# Substitutions in a minibinder against a Streptomyces carrier domain-containing protein

The binder covers a mostly helical surface of its target, a carrier domain-containing protein from Streptomyces. This surface combines exposed hydrophobic side chains with small polar residues and several acidic ones.

Target sequence: MSSPTVEKTDAGPSPLELTAWLTERIATHLEMPAEDIRTDEPLGAYGLDSIYALTVVAEIEDHLGVTLEPTVMWDEPTVAGLVDIILAELPLAA

The binder is an 87-residue minibinder that meets this surface with its first and third helices.

Starting binder sequence: SERRRRERRRAFAQFLADTADEFEERLRAIAAAHPGGAEEARELEALIREFRRRIEEFRRDPDGEAAVLRLLKIVVRRLLGYAERNQ

This is the structural model for those sequences.
Amino acid sequence: MSSPTVEKTDAGPSPLELTAWLTERIATHLEMPAEDIRTDEPLGAYGLDSIYALTVVAEIEDHLGVTLEPTVMWDEPTVAGLVDIILAELPLAA
Amino acid sequence: SERRRRERRRAFAQFLADTADEFEERLRAIAAAHPGGAEEARELEALIREFRRRIEEFRRDPDGEAAVLRLLKIVVRRLLGYAERNQ
């Protein structure tokens, strides 16, 4: 059990922070409430097309300094799955 | 496996080609609704055409991946900016 501190370093987001941020980004593009998006639901069920998906990928790369393969949006993309992929690309998450 | 890597490259190139189609459809929809941006729309069409050419080069040569990804990022940002200016 980790000790909570008021501020963590800005070197990388926690999994919970990343999940919330990503859900908000996707909800914005889909024009639906973030609370209606389930993290284990395939994003195709919500009608996310490839332009909006690529927009989200570009935003992640710009803000976190990671490189993502665009094929991540091709293969069973859920919010939870994308978070796992992103965390694997962050040095602090290892 | 070599077969799995080749299949993955083919799938990715097809994903990029489908994305180019979506870029073009989105551009044409905005241009039809906001004809005052016609010069920028023509420039974006030319850029999408170049993106398609780079996809075809990537199909033949995996070393073209970096160039096609750079152009993808450029097209995405230009198209989103164009869309915001023409709401």

Nothing is measured in the lab: structures and outcomes alike are computed predictions. Each design is built on and compared with the template, meaning the best design up to that point. Target residues are always identified as such, and all others belong to the binder.

## 1. R77S and L80S

At a glance, R77S with L80S seems to hurt predicted binding. In the template's third helix, Arg77 forms a salt bridge with target Asp62, and Leu80 rests against target Thr55. The variant has no reliable placement on the target. Serine is probably too short to replace either interaction, although the two losses cannot be weighed separately. Neither substitution is kept.

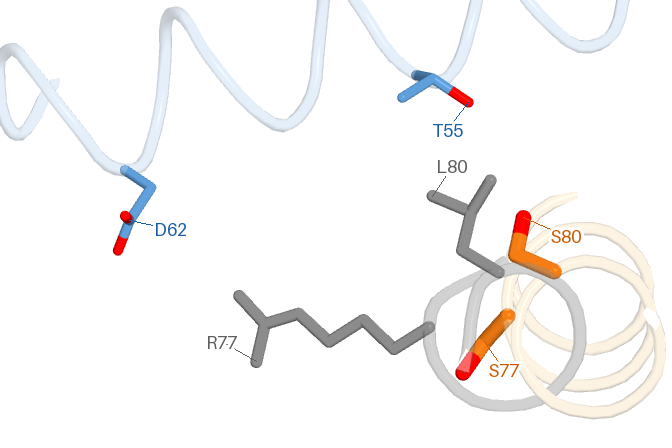
R77S and L80S near target Thr55 and Asp62, with old side chains in gray, new ones in orange and target residues in blue. In every panel, a dashed line is a polar contact in that particular model; the discussion ignores those that don't recur across predictions.

## 2. R8H and T19I

With R8H and T19I, the binder's predicted affinity stays about where it was. In helix 1, Arg8 only grazes target Glu69 and Thr71, and histidine finds no lasting partner. Ile19 settles against target Ser50 and Leu54, which threonine merely brushes. These changes may offset each other, or both may matter little. The template is unchanged.

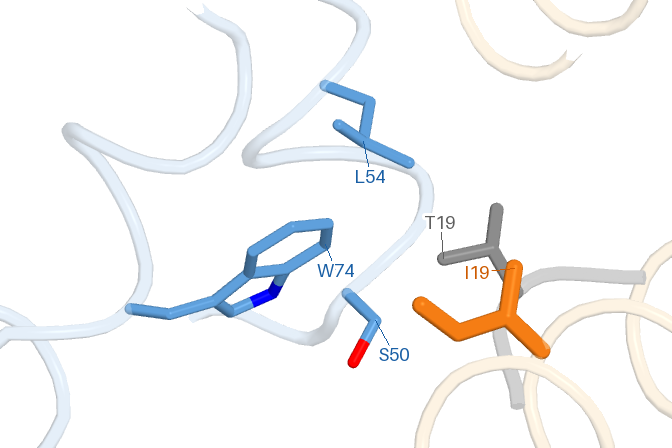
T19I beside target Ser50, Leu54 and Trp74.

## 3. F15Y and V76L

With F15Y and V76L, the design is predicted to rank above the template as a binder. In helix 1, Tyr15 keeps phenylalanine's contacts with target Ser50 and Trp74 but gives up target Leu54. Leu76 in helix 3 now meets that leucine, whereas valine only skims target Thr55. The longer aliphatic side chain may fill the interface better, but neither substitution is tested alone. Both enter the template.

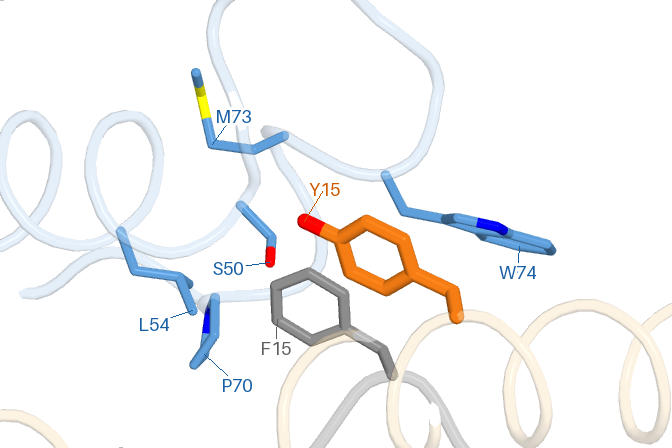
F15Y among target Ser50, Leu54, Pro70, Met73 and Trp74.

## 4. R8I and K73Y

What R8I and K73Y do to modelled binding is weaken it sharply. In this template, Arg8 lies against target Trp74 and pairs with target Asp75. Lys73, in helix 3, forms a salt bridge with target Glu61 and a hydrogen bond to the backbone of target Leu68. The variant cannot be placed with confidence, plausibly because it loses two positive charges that face acidic residues. Both substitutions are dropped.

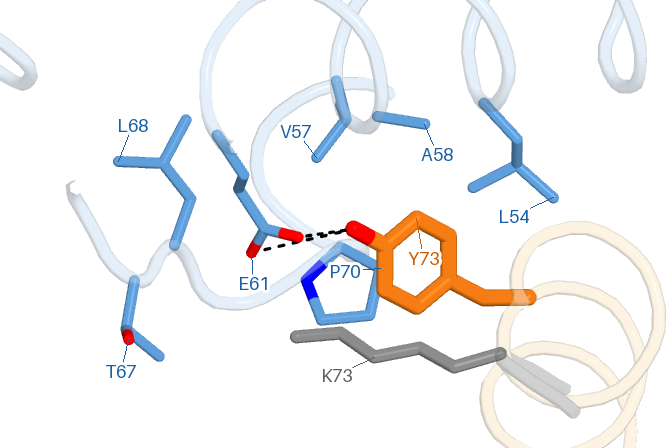
K73Y near target Ala58, Glu61, Leu68 and Pro70.

## 5. L76W

In terms of predicted binding, L76W is a step backward from the template. Leu76 makes a hydrophobic contact with target Leu54, and no dependable arrangement emerges with tryptophan. The indole ring is also hydrophobic but is probably too bulky for this space. Leu76 stays.

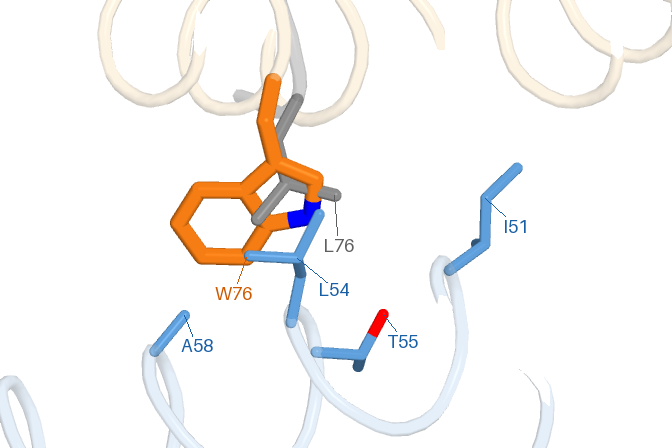
L76W facing target Ile51, Leu54, Thr55 and Ala58.

## 6. R8Y

Against the target, the R8Y form is predicted to perform on a par with the template. Tyrosine preserves arginine's contact with target Trp74 but loses the salt bridge to target Asp75. This suggests that the charge pair is dispensable, at least while a large side chain covers the tryptophan. R8Y is not carried forward.

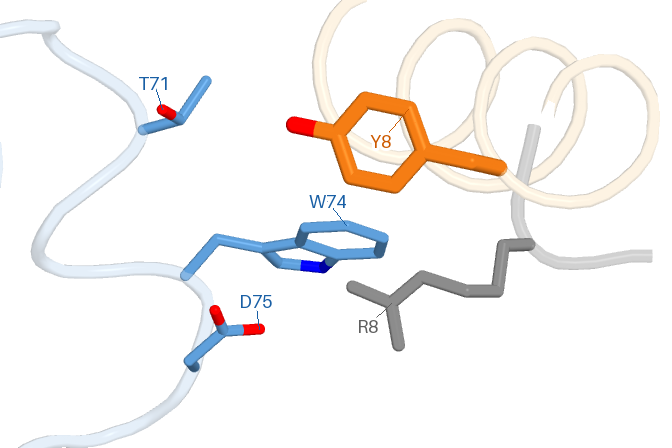
R8Y beside target Thr71, Trp74 and Asp75.

## 7. Y15L and R77H

On a first reading, Y15L with R77H appears to harm computed binding. Leucine removes the aromatic ring that lies against target Ser50 and Trp74. Histidine, shorter than arginine and mostly uncharged, is unlikely to maintain the salt bridges from Arg77 to target Glu61 and Asp62. The variant's position is uncertain, and either substitution could be responsible. The template stands.

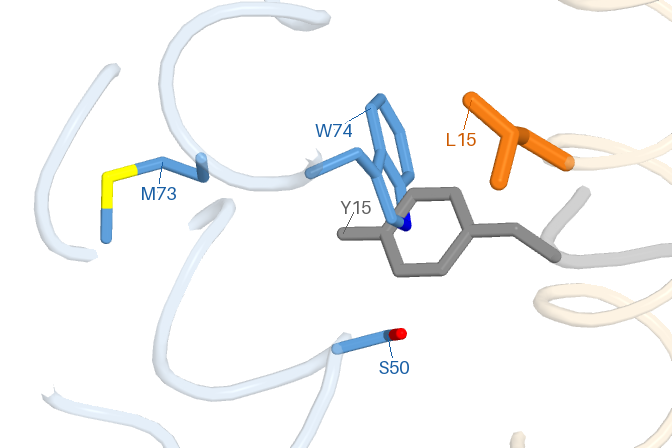
Y15L near target Ser50, Met73 and Trp74.

## 8. E22L

With E22L, the binder's predicted affinity rises greatly. Glu22 in helix 1 touches target Ile51 and hydrogen bonds to target Ser50 and to the backbone of both residues, but it also holds a negative charge close to target Asp49. Leucine fits against target Asp49 and Ile51 without that charge. Relief of repulsion, together with hydrophobic contact, apparently outweighs the lost hydrogen bonds. E22L joins the template.

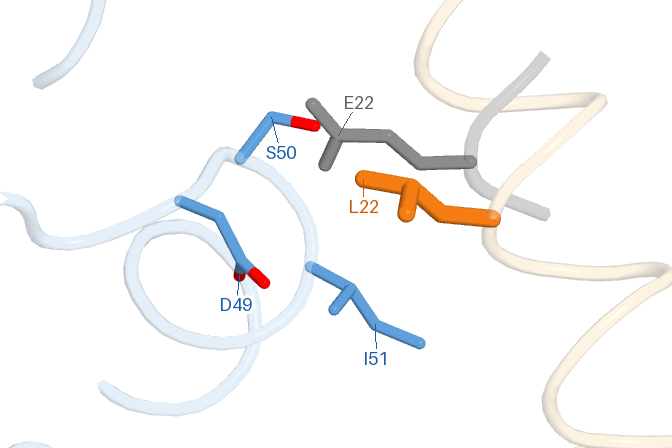
E22L beside target Asp49, Ser50 and Ile51.

## 9. R26P

With R26P, the design is expected to rank far below the template as a binder. Arg26 in helix 1 makes only glancing contact with target Ile51 and Tyr52, yet the variant has no well-defined binding position. Proline lacks a backbone amide hydrogen and may distort the helix, although losing arginine could itself matter. Arg26 is retained.

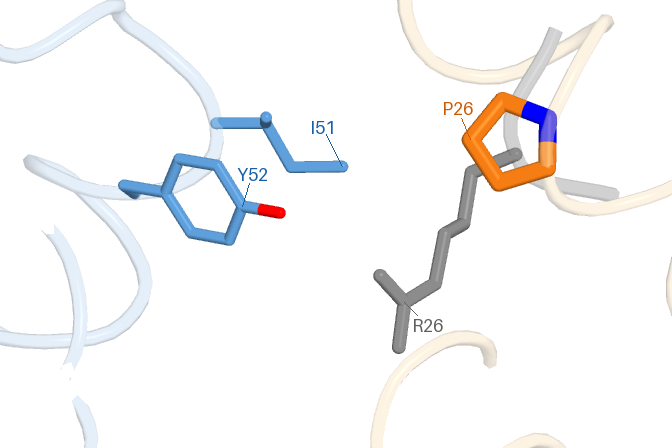
R26P near target Ile51 and Tyr52, with the variant superimposed on the template's pose.

## 10. L69K and R77L

The predicted effect of L69K and R77L is to weaken binding severely. In helix 3, Lys69 reaches target Pro70, whereas leucine only brushes target Glu69. Leu77 holds none of arginine's interactions, losing the contact with target Ala58 and the salt bridges to target Glu61 and Asp62. Leu22 also parts from target Asp49. The lost charge pairs are a likely cause, though Lys69 may contribute. Neither substitution is adopted.

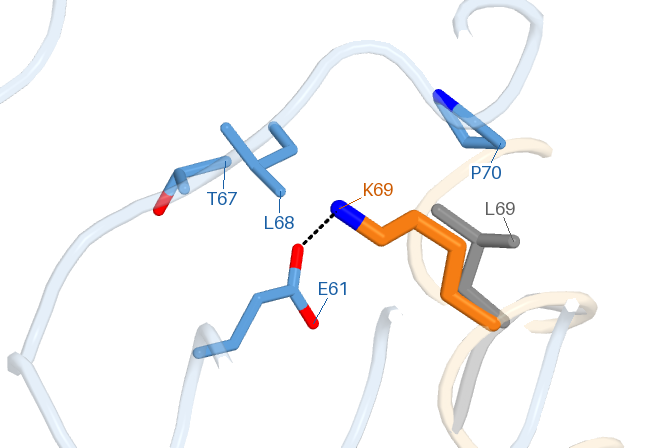
L69K near target Glu61, Thr67, Leu68 and Pro70, with the template binder superimposed on the new pose.

## 11. A11L

For modelled binding, A11L is neither a gain nor a loss relative to the template. Ala11 in helix 1 sits against target Trp74, while the larger leucine makes only marginal contact with it. Extra hydrophobic bulk here seems to add no useful contact, and Ala11 remains.

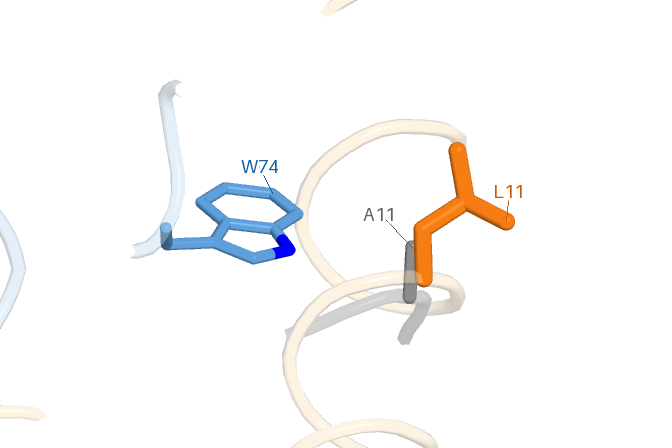
A11L next to target Trp74.

## 12. R8I and R77Y

The form carrying R8I and R77Y is predicted to perform far worse against the target than the template. Arg8 normally meets target Trp74 and Asp75, while Arg77 meets target Ala58, Glu61 and Asp62. Neither replacement can form a salt bridge, which may explain why no convincing complex emerges. The tolerance of R8Y casts more suspicion on position 77, without clearing isoleucine at position 8. Both arginines stay.

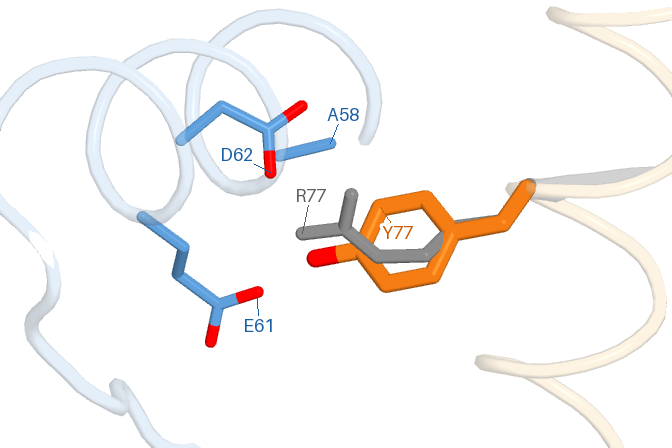
R77Y near target Ala58, Glu61 and Asp62, with the variant overlaid on the template's pose.

## 13. R26L

In brief, R26L seems to hurt predicted binding badly. As with proline, the variant cannot be reliably positioned. Leucine suits helices, so backbone distortion does not account for both results, and something about arginine itself appears to matter. Its faint contacts with target Ile51 and Tyr52 do not explain so large a loss. The template keeps Arg26.

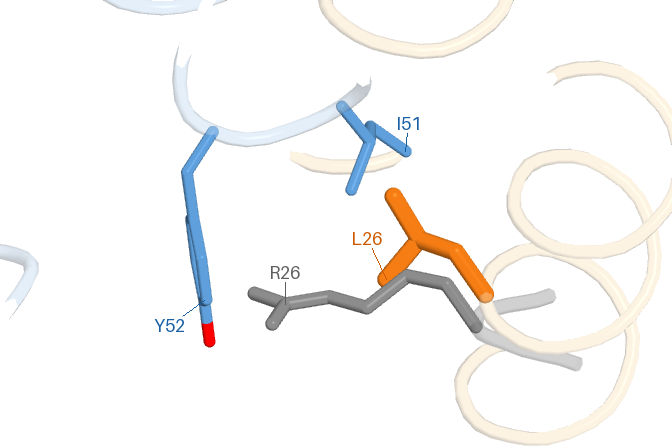
R26L beside target Ile51 and Tyr52.

## 14. Y15D

With Y15D, computed affinity for the target falls steeply. Tyr15 lays a broad ring against target Ser50 and Trp74, and with aspartate the binding geometry is unresolved. A short, charged side chain probably leaves this patch uncovered and is costly to bury on an already acidic surface. Y15D is discarded.

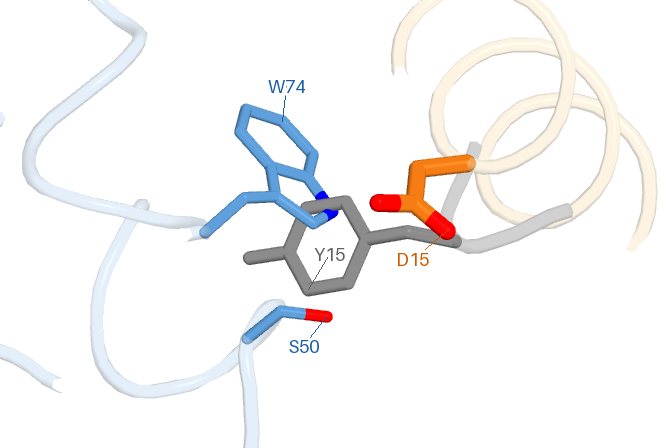
Y15D facing target Ser50 and Trp74.

## 15. R77K

With R77K, the binder likely ranks far below the template in predicted binding. Lysine keeps the positive charge but forms no persistent contact, whereas arginine lies over target Ala58 and bridges target Glu61 and Asp62. Leu22 again loses touch with target Asp49. Charge alone thus seems insufficient, and arginine's longer reach and branched guanidinium group may be needed to engage both carboxylates. Arg77 stays.

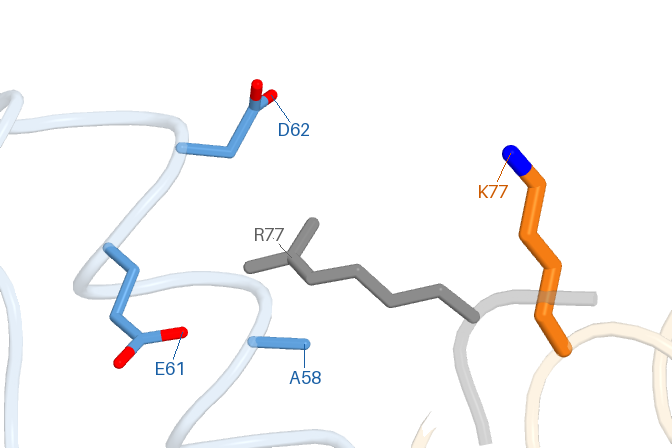
R77K near target Ala58, Glu61 and Asp62.

## 16. F12L

What F12L does to predicted binding is strengthen it. Phe12 in helix 1 contacts target Thr71 and Trp74, while leucine keeps only the tryptophan contact. Arg8 also loses its salt bridge to target Asp75. The contacts alone do not explain the gain, although a smaller side chain may let the helix sit more comfortably. This design becomes the template.

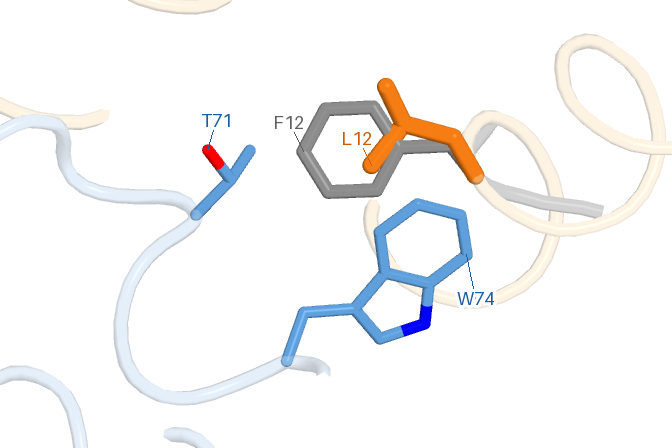
F12L beside target Thr71 and Trp74.

## 17. R8I and R77L

In terms of computed binding, R8I with R77L is a large step backward. In the template, Arg8 leans on target Trp74. Arg77 pairs with target Glu61 and Asp62, rests on target Ala58 and now hydrogen bonds to that alanine's backbone. The variant yields no trustworthy complex. Leucine cannot supply those polar interactions, which fits the earlier losses at position 77, but the share due to R8I is unknown. Neither is kept.

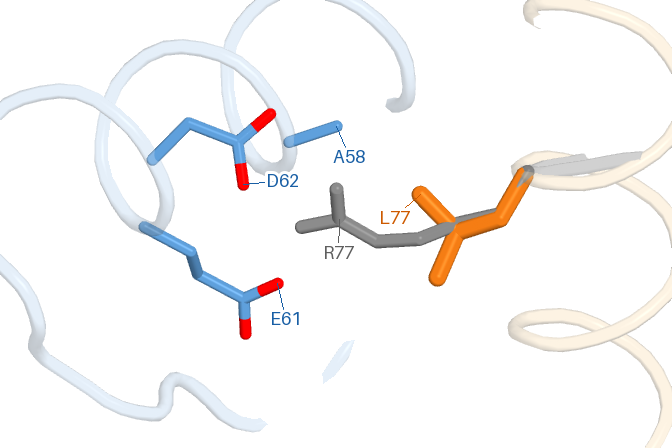
R77L near target Ala58, Glu61 and Asp62, with the variant placed in the template's pose.

## 18. L12V and L69M

Against the target, the form with L12V and L69M is expected to perform far worse than the template. Val12 still touches target Trp74, as leucine does. Met69 trades leucine's contacts with target Pro70 and Thr71 for that same tryptophan. Meanwhile, Arg8 loses target Trp74, and Arg77 loses its hydrogen bond to the backbone of target Ala58. These conservative substitutions may shift the fit across the interface, though their effects are not separable. The template is unchanged.

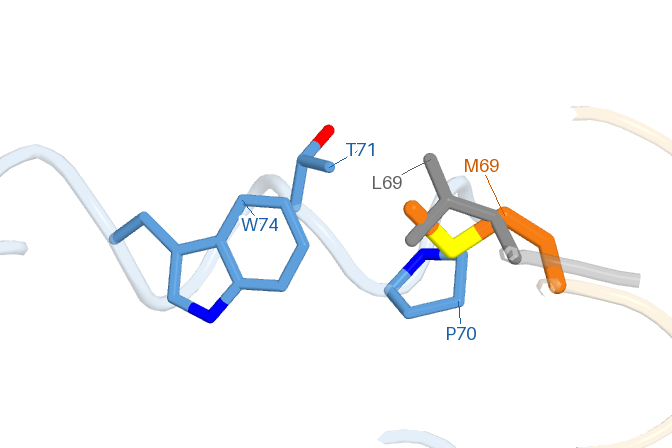
L69M among target Pro70, Thr71 and Trp74.

## 19. Y15W and L72V

At first look, Y15W with L72V seems to help predicted binding. Trp15 keeps tyrosine's contacts with target Ser50 and Trp74 and adds target Leu54. In helix 3, Val72 meets target Pro70, whereas Leu72 contacts target Leu54. Ala11 no longer rests against target Trp74. The larger ring may use space freed by the smaller valine, but the gain can be assigned only to the pair. Both are carried forward.

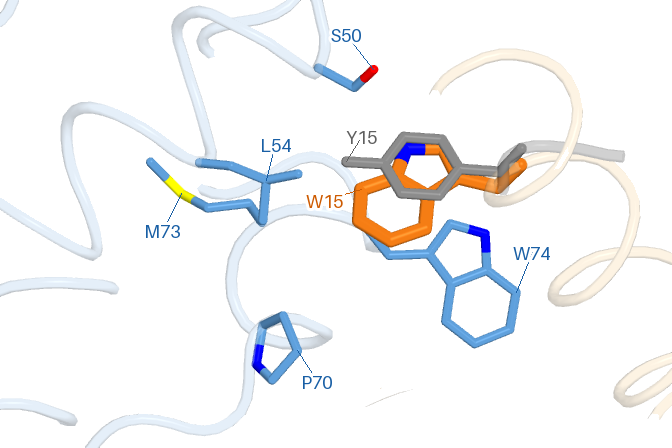
Y15W among target Ser50, Leu54, Pro70, Met73 and Trp74.

## The resulting binder and the target's preferences

Design 19 is the best overall, differing from the start by F12L, F15W, E22L, L72V and V76L. It is predicted to bind far better than the starting design, and its interface is modelled with confidence.

Final binder sequence: SERRRRERRRALAQWLADTADLFEERLRAIAAAHPGGAEEARELEALIREFRRRIEEFRRDPDGEAAVLRLVKIVLRRLLGYAERNQ

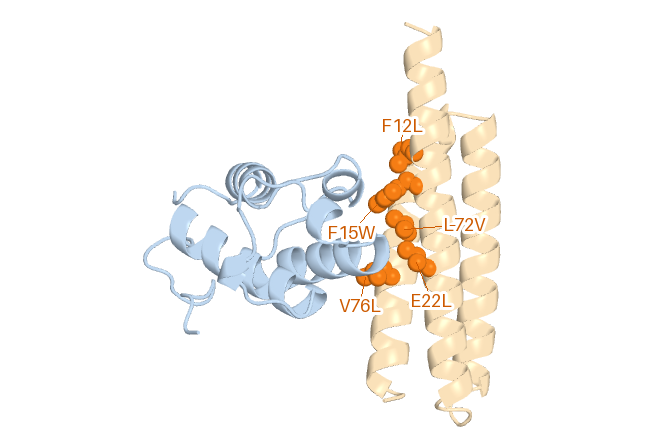
The whole final complex, with the target in pale blue, the binder in pale orange and side chains that differ from the start as orange spheres.

Along helix 1, the predictions favor a large aromatic residue at position 15, spanning target Ser50, Leu54 and Trp74, and leucine at position 12 against target Thr71 and Trp74. They strongly prefer leucine to glutamate at position 22, beside target Asp49. Leu22 joins Phe23, Arg26 and, from helix 3, Leu79 around target Ile51, while Thr19 hydrogen bonds to target Ser50. Positions 8 and 11 tolerate some variation without gain.

Along helix 3, the favored design sets aliphatic side chains against the target's uncharged residues: Leu69 and Val72 on target Pro70, Leu76 on target Leu54 and Leu80 on target Thr55. Basic residues meet the acidic patch, with Lys73 pairing with target Glu61 and Arg77 with target Glu61 and Asp62. The case for Arg77 is the clearer, since even lysine does not replace it.

The predictions disfavor acidic side chains at positions 15 and 22, tryptophan at position 76, and the loss of arginine at position 26 or 77. Overall, they favor a closely fitted hydrophobic center, bordered by basic side chains long enough to reach the target's carboxylates.